The binder in these trials is an antibody Fv, and its target is an HTH marR-type domain-containing protein. It covers a helix lined with acidic and basic side chains, the loop that follows, and a separate glycine-rich loop leading into an arginine-rich helix.

Target sequence: MTEDPVDRIVLQWRRERPDLDPSPMGIFGRIYRIARLMGDRMEEVHGAHGLGRGEFDVLATLRRAGEPYTLSPKAITATLMLTSGGMTGRLDRLERAALIVRAPDPDDRRALRVSLTAQGLQVIDEAVAAGLGPQHEALAALPEEDRERLGALLRTLLGELE

Starting design: VH: EVQLVESGGGLVQPGGSLRLSCAASGFILKYDKMTWVRQAPGKGLEWVSYINLSGRLTYYADSVKGRFTISRDNSKNTLYLQMNSLRAEDTAVYYCARDEEFFNVFWLDVWGQGTLVTVSS VL: DIQMTQSPSSLSASVGDRVTITCQASQDIDTELNWYQQKPGKAPKLLIYDASKLHTGVPSRFSGSGSGTDFTFTISSLQPEDIATYYCQQYDDELYTFGQGTKVEIK

Folding the sequences together gives this model.
């Protein structure tokens, strides 16, 4: 009852290769599973607000930039949490949905700037707020002190891998 | 061994209904997104529907929207496709597939062998 | 929807020939494209994911390349067991689409 699927994997490796220390598999195995499960919940929230794959991240990036919520496509790409996907295709879909507009960059007429519309601002503000609900719910099993410690530990690991 | 087995296909008249099942073994279905893909005789592959882990997020091809419903029962490790208002153009082999994911890369790595649905008068 | 156009729709080649199949997307999909093989009477099988990465256990004579809108699938030396229909498939959005397929036959 207290054993999870990652515990079973680690136990199998301890039996089959007692010469190895599989404890890192416990840590990274759970990180991967949590990321997949939370990603699915976030996809549900984004879908409920009309946002498809990768579209939330584009709008969120524009929103975080502050007024006038405007960036070049290059600047958007540089700050996304995701590393793949067709940026032009995502911008096309978002513009078709009237959530962004594209206009010539005043400093380089061959380049574009991407801005949130009023509707885009409303959609992203609602989606961000809605997305925090499942995240708070998932963390509810952890006392506040443990949430802070987990965040600090993950920051340390991320810094080592970068 | 990871397997998907479809069942529930058969002959049905236009306007009829069928419910397809896809039984998963060798993995726990609740941790995987799932997809239905169909193939009309002598034709190419056509994506039909998608369902997320919980079953609350679903997408459908325009050709089946409003007529087909994808669902899952994670306690029974089973995926379903309810097909209503069937038309002759729905005649196809129906495959279920596991929609595998790794950091925003997606692919259909496990396919069933398919179940034939024939819609004919 | 993102439309995927494969070319050619069919081809015949001799054992040992280099075979090339192309796939064109209606919009930029970066590298978010897979290639599947389907032998007669069988379910499709993944060969290549993310435009160019070989799925586990797939022979090295299969390869893929491209990004953006134009993609290429290659069999470097056609074998008798490669008789199949090949499909590209995009995953840039949730509404997956397949190319219409390319049927490969031996002369």
């Amino acid at each position: 009852m207290t054993e999870d699927p990652v515990d079973r994997i680690v136990l199998q490796w301890r039996r089959e290769r007692p010469d190895l220390d599989p404890s890192p598999m416990g840590i990274f195995g759970r990180i991967y599973r949590i990321a997949r499960l939370m990603g699915d919940r976030m996809e549900e929230v984004h879908g409920a607000h009309g946002l498809g794959r990768g579209e939330f991240d584009v709008l969120a990036t524009l929103r975080r930039a502050g007024e006038p919520y405007t960036l070049s496509p290059k600047a958007i790409t540089a700050t996304l949490m995701l590393t793949s996907g067709g940026m032009t295709g995502r911008l096309d879909r978002l513009e078709r949905a009237a959530l962004i507009v594209r206009a010539p960059d005043p400093d380089d007429r061959r380049a574009l700037r991407v801005s949130l519309t009023a509707q885009g601002l409303q959609v992203i503000d609602e989606a961000v707020a809605a997305g925090l609900g499942p995240q708070h719910e998932a963390l509810a099993a952890l006392p506040e002190e443990d949430r802070e410690r987990l965040g600090a530990l993950l920051r340390t690991l991320l810094g080592e891998l970068e | 061994e990871v397997q998907l087995v479809e069942s529930g296909g058969g002959l049905v008249q236009p306007g009829g209904s069928l419910r397809l099942s896809c039984a998963a073994s060798g993995f726990i279905l609740k941790y995987d997104k799932m997809t239905w893909v169909r193939q009309a005789p002598g034709k190419g592959l056509e994506w039909v529907s998608y369902i997320n882990l919980s079953g609350r997020l679903t997408y459908y091809a325009d050709s089946v929207k409003g007529r087909f419903t994808i669902s899952r029962d994670n306690s029974k490790n089973t995926l379903y496709l309810q097909m209503n208002s069937l038309r002759a153009e729905d005649t196809a082999v129906y495959y279920c597939a596991r929609d595998e994911e790794f950091f925003n890369v997606f692919w259909l790595d496990v396919w069933g062998q398919g179940t034939l649905v024939t819609v004919s008068s | 929807d993102i439309q995927m156009t494969q070319s050619p729709s069919s081809l015949s080649a001799s054992v040992g020939d280099r075979v090339t199949i192309t796939c064109q997307a209606s919009q930029d999909i970066d590298t978010e494209l897979n290639w599947y093989q389907q032998k007669p009477g069988k379910a499709p099988k993944l060969l290549i994911y993310d435009a160019s990465k070989l799925h586990t256990g797939v022979p090295s004579r299969f390869s893929g390349s491209g990004s953006g809108t134009d993609f290429t699938f290659t069999i470097s030396s056609l074998q008798p067991e490669d008789i199949a229909t090949y499909y590209c498939q995009q995953y840039d959005d949730e509404l997956y689409t397949f190319g219409q397929g390319t049927k490969v036959e031996i002369k």

All structures and outcomes here come from computation, and none has been measured. Binder residues carry the prefix VH or VL, while residues without a prefix belong to the target. Numbering is sequential along each chain and follows no antibody scheme.

## Trial 1

What does VH N104D do in CDR-H3? Computed binding goes down. The asparagine only grazes L82 and S84, whereas the aspartate hydrogen-bonds to T83. Elsewhere, VH E101 comes against R36 and VH Y31 leaves L37. The new bond may not repay the cost of drawing a charge out of water beside an uncharged loop. The starting design remains the running best.

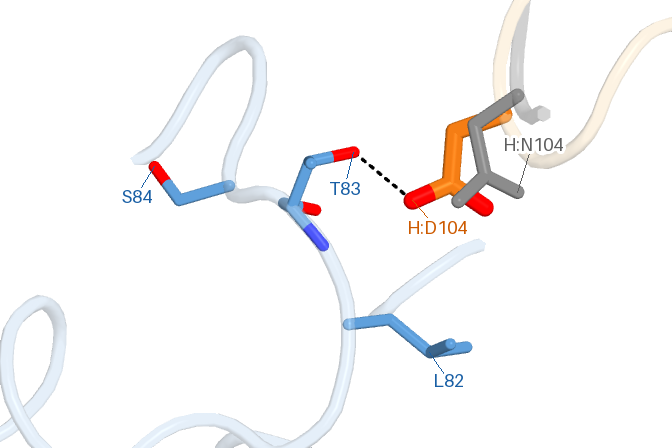
VH N104D beside L82, T83 and S84, with the old side chain gray, the new one orange and target residues blue. In every panel, a dashed line is a polar contact in that particular model; the text follows the consensus of the predictions, so the two can differ.

## Trial 2

How does VH D32E fare together with VL D30H? The pair is predicted to be harmless, with no gain. In CDR-H1, glutamate keeps the salt bridge to R36, and in CDR-L1, histidine rests on G85 as aspartate did. VL E94 loses its packing with G52 and R53, at no apparent net cost. Neither mutation is kept.

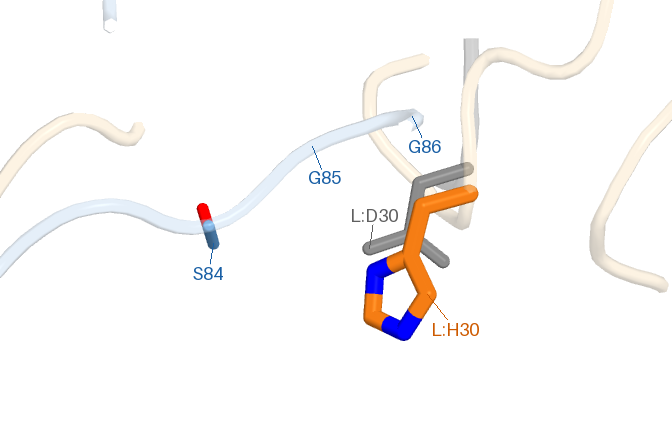
VL D30H beside S84, G85 and G86.

## Trial 3

What follows from VH D32Y and VL D92E? Computed binding goes up, making this the running best. The tyrosine trades a salt bridge with R36 for packing against it, and VH E101 now also meets R36 and pairs with its charge. In CDR-L3, the glutamate still bridges to R90 and R93 but lacks the hydrogen bond to the G86 backbone. An aromatic ring can suit an arginine, especially with acids nearby, though either mutation could account for the gain.

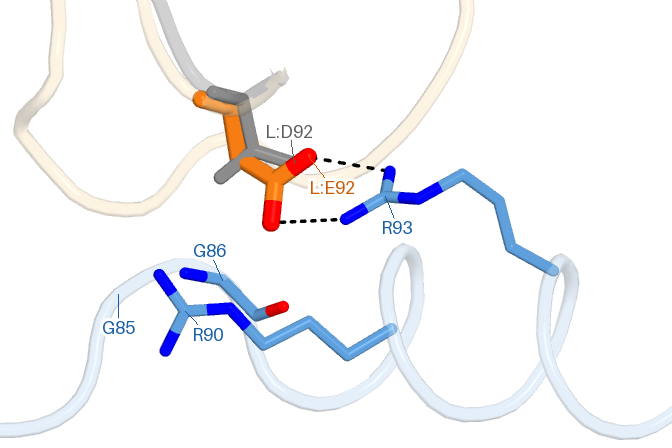
VL D92E with G85, G86, R90 and R93.

## Trial 4

What happens with VH L53F, VH S54G and VL D93Y? The set is predicted to be harmful and is dropped. In CDR-H2, phenylalanine extends the leucine's contact with D40 to R36 and L37. Glycine replaces the serine's hydrogen bond to E44 with a backbone bond to D40. The tyrosine makes no lasting contact, where aspartate brushed R53 and R93. VH E101 also slips from Y32 and R36 and approaches E43, so repulsion between acids may contribute.

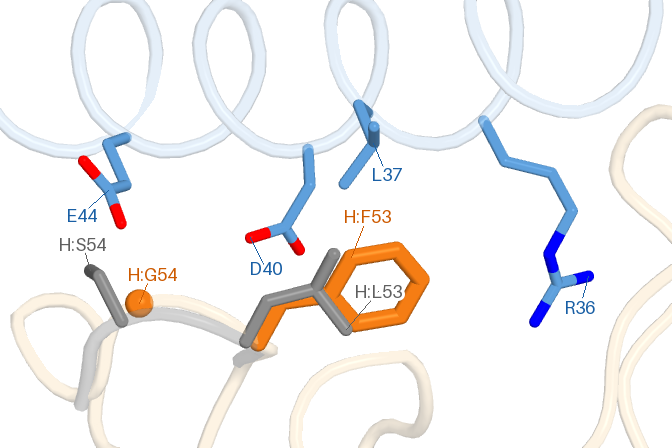
VH L53F and VH S54G near R36, L37, D40 and E44.

## Trial 5

Where do VH Y32L and VL Y96R take the design? Computed binding goes down sharply, and both are discarded. Leucine hardly reaches R36, which the tyrosine lay against. In CDR-L3, arginine loses the old ring's faint contact with R53, and the salt bridge from VL E32 to R90 disappears. Losing an aromatic partner for one target arginine while putting positive charge near another plausibly explains the fall.

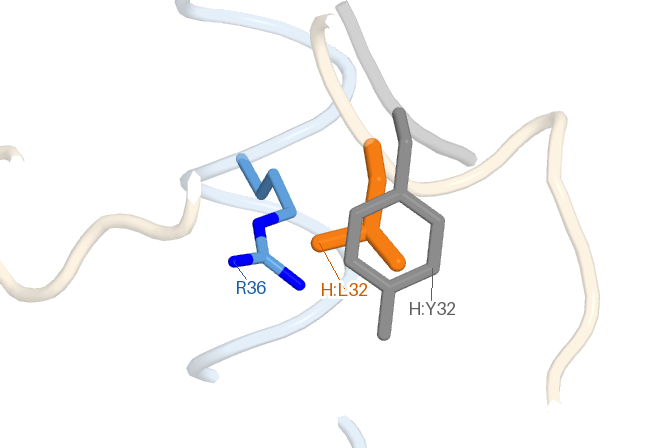
VH Y32L next to R36.

## Trial 6

What is the effect of VH Y32N, VH K33R and VL D93N? Together they are predicted to be harmful, so the running best stands. The VH asparagine only skims R36, again giving up the ring's packing. Arginine preserves the lysine's salt bridge to E43, and the VL asparagine stays as marginal to R53 and R93 as the aspartate was. VH E101 loses packing with R36, and VL E92 its bridge to R90. Weaker engagement of these arginines may outweigh new contacts with P5 and R33.

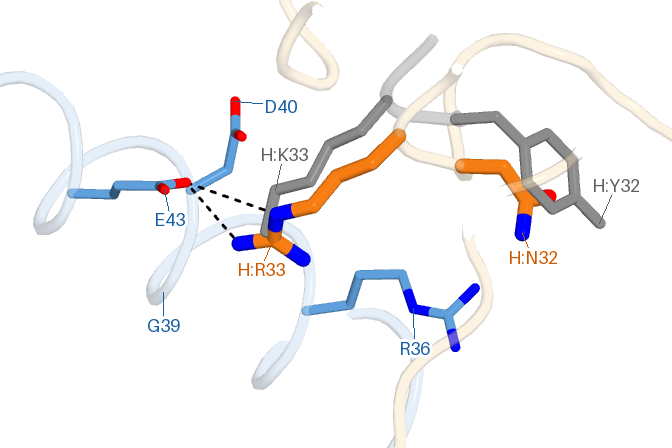
VH K33R and VH Y32N with R36, G39, D40 and E43.

## Trial 7

And if VH K33R is paired with VL Y96K? The predicted harm is large, and the pair is dropped. The arginine bridges to D40 as well as E43, but sits near the like charge of R36. The lysine has no stable target contact, and VL Y91 loses its backbone hydrogen bond to R53. Both trials with a basic residue at VL 96 fall steeply, which suggests that positive charge is unwelcome near R53, although neither isolates it.

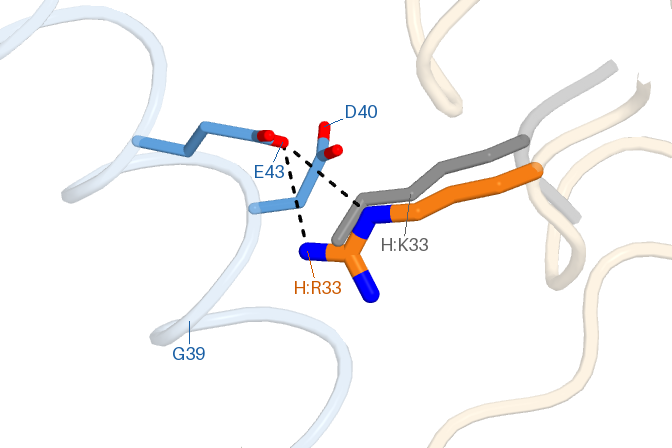
VH K33R with G39, D40 and E43.

## Trial 8

What does VH L53M do alone? It is predicted to be harmless, but is not carried forward. Methionine retains the packing and backbone hydrogen bond with D40 and also reaches R36, while VH E101 loses its hold on that arginine. These changes may offset each other, and a backbone bond needs no particular side chain.

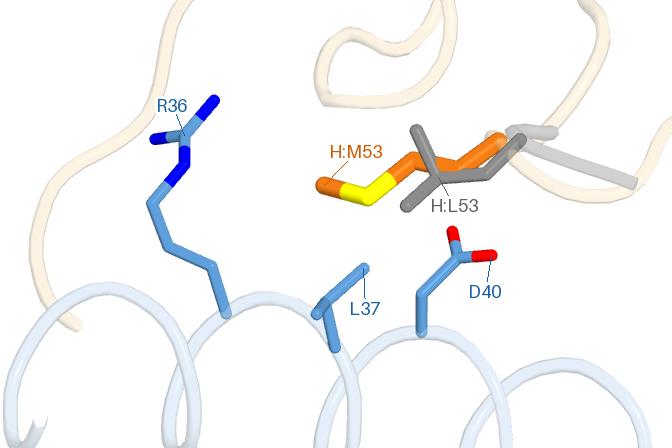
VH L53M near R36, L37 and D40.

## Trial 9

How does VH S54R fare in CDR-H2? The mutation is predicted to be helpful and joins the running best. The serine's hydrogen bond to E44 becomes a salt bridge, and the long side chain lies along R41 despite their like charges. VH R56 gives up its own bridge to E44, while VL E32 and VL E92 gain hydrogen bonds to the backbones of G85 and G86, respectively. Charge pairing combined with extra packing probably outweighs the repulsion.

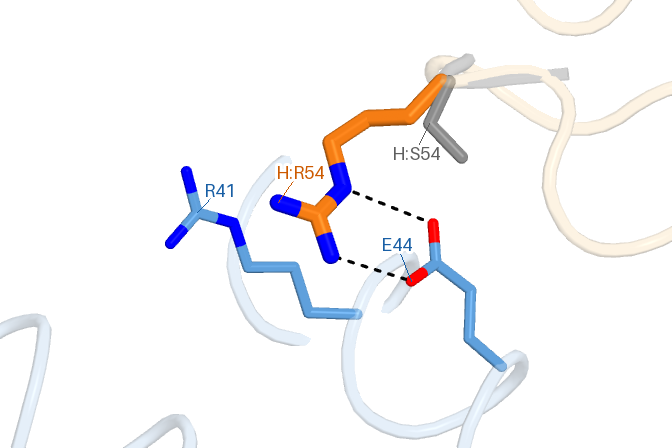
VH S54R with R41 and E44.

## Trial 10

What does VH L53M do now that VH R54 is its neighbor? Computed binding holds about level, and leucine stays. Methionine touches R36 in place of L37 and keeps both the packing and the backbone bond with D40. VH R54 adds contacts with D40 and E44, but VL E94 nears the like-charged E43. The two flexible hydrophobic residues seem interchangeable here.

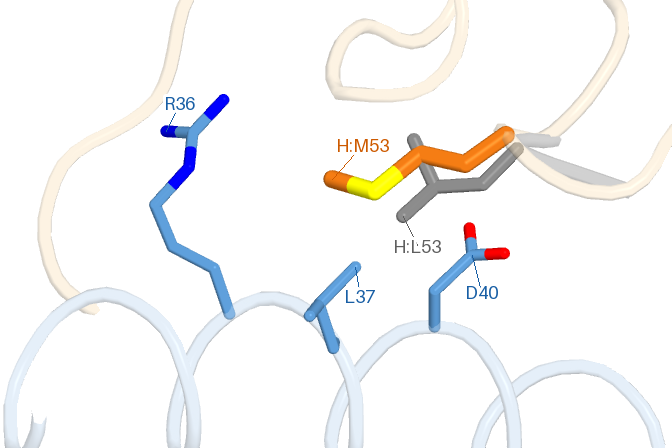
VH L53M beside R36, L37 and D40.

## Trial 11

What comes of VH E101Q, VL D30G and VL E92S? Computed binding goes up, and all three enter the running best. In CDR-H3, glutamine keeps a backbone hydrogen bond to Y32 but lets go of R36. Glycine gives up the aspartate's packing and hydrogen bond with G85, merely brushing that loop. Serine exchanges salt bridges to R90 and R93 for hydrogen bonds from its backbone, and loses the bond to G86.

Nearby, VL Q27 now bonds to R93, VL D28 bonds to the T88 backbone, and VL Y96 settles against R53. Smaller side chains may let VL fit more closely, though this trial cannot divide the credit.

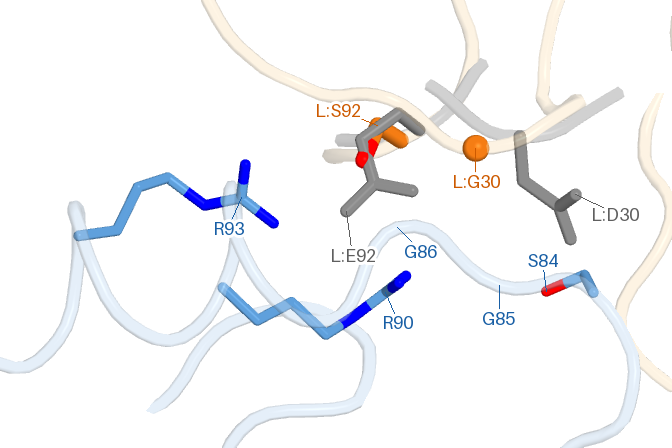
VL E92S and VL D30G with S84, G85, G86, R90 and R93.

## Trial 12

How do VH L57R, VL Y91F and VL S92I work out? This combination is predicted to be harmful and is set aside. In CDR-H2, arginine leaves the leucine's spot on E43 for E44 and G47. Phenylalanine preserves the backbone bond to R53. Isoleucine presses against G86 and R90, but the serine's backbone bonds to R90 and R93 vanish, as does the bond from VL Q27 to R93. A branched hydrophobic residue may crowd this polar patch, even though VL E94 gains a salt bridge to R53.

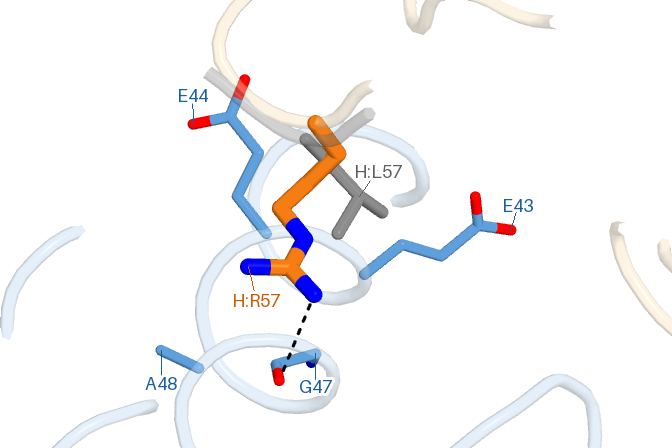
VH L57R near E43, E44, G47 and A48.

## Trial 13

What results from VH L57P, VH F106L and VL G30D? Computed binding goes down steeply, and none is kept. Proline loses the contact with E43, while leucine in CDR-H3 still meets R53. The aspartate engages G86 through G89 far more than glycine did, but the whole binder shifts, and VH K33 and VH N52 lose their bonds to D40. Proline may distort CDR-H2, or the aspartate may displace VL; the trial cannot tell these apart.

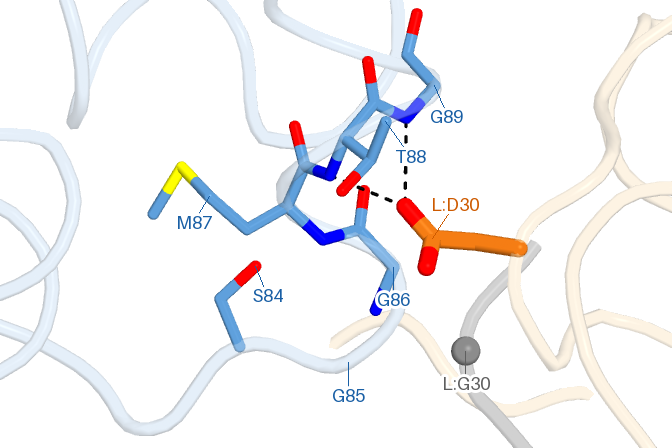
VL G30D along the target stretch from S84 to G89.

## Trial 14

What about VH L57F by itself? It is predicted to be harmful, so leucine remains. The ring keeps the contact with E43 and adds G47. VH Y50 regains a hydrogen bond to E43, while VL E94 moves near that same acid. The contacts do not clearly explain the loss, since such an approach is tolerated in trials 8 and 10.

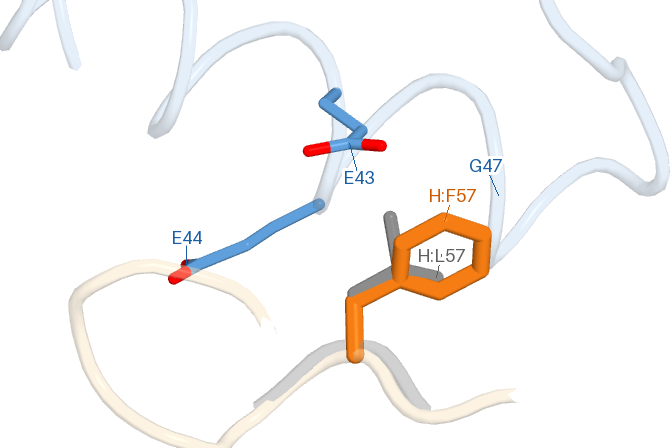
VH L57F with E43, E44 and G47.

## Trial 15

How does the design respond to VH Y32Q and VL E94G? Computed binding goes down, leaving the running best in place. Glutamine scarcely contacts R36, like the other nonaromatic replacements for this tyrosine. In CDR-L3, glycine forfeits the glutamate's packing with R53 and its hydrogen bond to that residue's backbone. VL S92 also loses its bond to R90. Either mutation could be responsible, as each loosens the grip on an arginine.

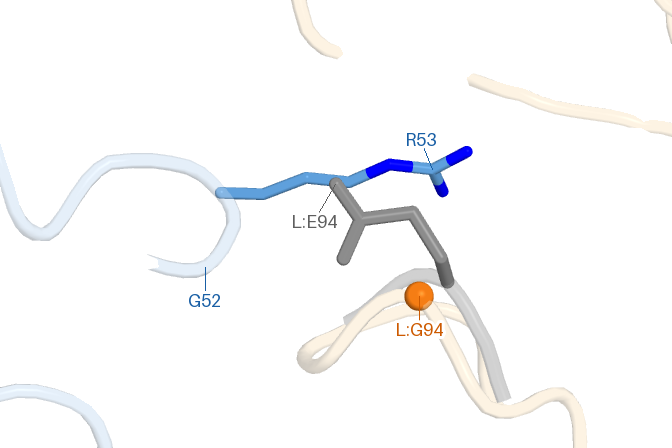
VL E94G beside G52 and R53.

## Trial 16

What happens when VH Q101E restores the original glutamate? The reversal is predicted to be harmless and is not adopted. Glutamate keeps the backbone bond to Y32 and recovers packing and a backbone bond with R36, while VH N104 leaves L82. Because this position makes so little difference, the gain in trial 11 probably comes from one or both VL mutations.

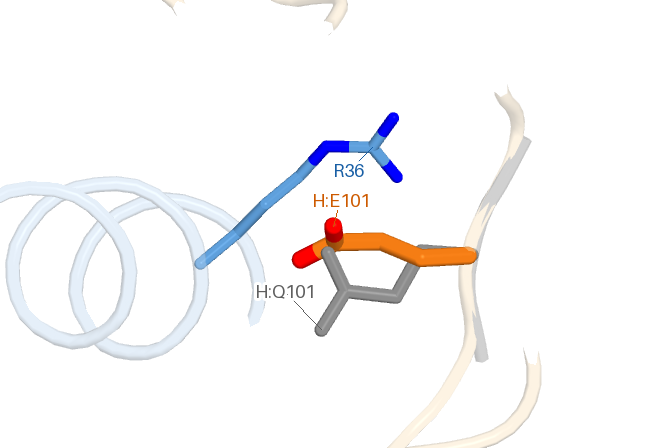
VH Q101E next to R36.

## Trial 17

What does VL D93T do in CDR-L3? Computed binding barely moves, so aspartate stays. Threonine sits against R93, which the aspartate only grazed, but VL S92 loses its bond to R93 and VL Y96 its packing with R53. The exchange appears even, and a negative charge seems unnecessary here.

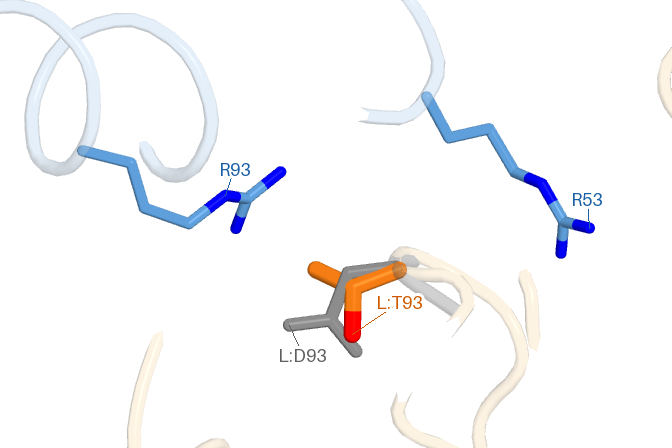
VL D93T with R53 and R93.

## What the target wants

The overall best is the design from trial 11, carrying VH D32Y, VH S54R, VH E101Q, VL D30G and VL D92S. Its predicted binding is far better than that of the start, and its modelled interface is confident.

Final design: VH: EVQLVESGGGLVQPGGSLRLSCAASGFILKYYKMTWVRQAPGKGLEWVSYINLRGRLTYYADSVKGRFTISRDNSKNTLYLQMNSLRAEDTAVYYCARDEQFFNVFWLDVWGQGTLVTVSS VL: DIQMTQSPSSLSASVGDRVTITCQASQDIGTELNWYQQKPGKAPKLLIYDASKLHTGVPSRFSGSGSGTDFTFTISSLQPEDIATYYCQQYSDELYTFGQGTKVEIK

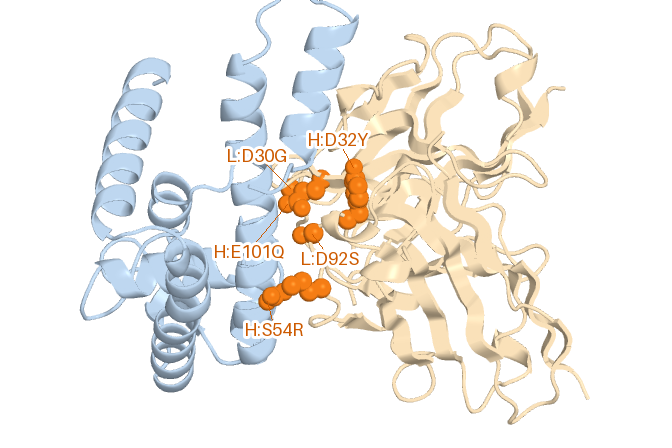
The final complex, with the target pale blue, the binder pale orange and side chains that differ from the start as orange spheres.

On the acidic patch of D40, E43 and E44, the predictions favor basic and hydrogen-bonding partners: VH K33, VH N52 and VH R54, the last being the only gain traced to a single mutation. Leucine or methionine suits VH 53, and leucine is preferred at VH 57. For R36, they favor an aromatic ring at VH 32 alongside the salt bridge from VH E100.

R53 is held by VH F106, VL Y91, VL E94 and VL Y96. From S84 to R93, the predictions favor small residues at VL 30 and VL 92, with VL Q27, VL D28 and VL E32 providing polar contacts. These preferences are less certain because they rest on combined mutations. VH 101 accepts glutamine or glutamate, and VL 93 accepts aspartate or threonine.

The predictions argue against aspartate at VH 104 and phenylalanine at VH 57. More tentatively, they disfavor positive charge at VL 96, proline at VH 57, isoleucine at VL 92, glycine at VL 94 and removal of the ring at VH 32.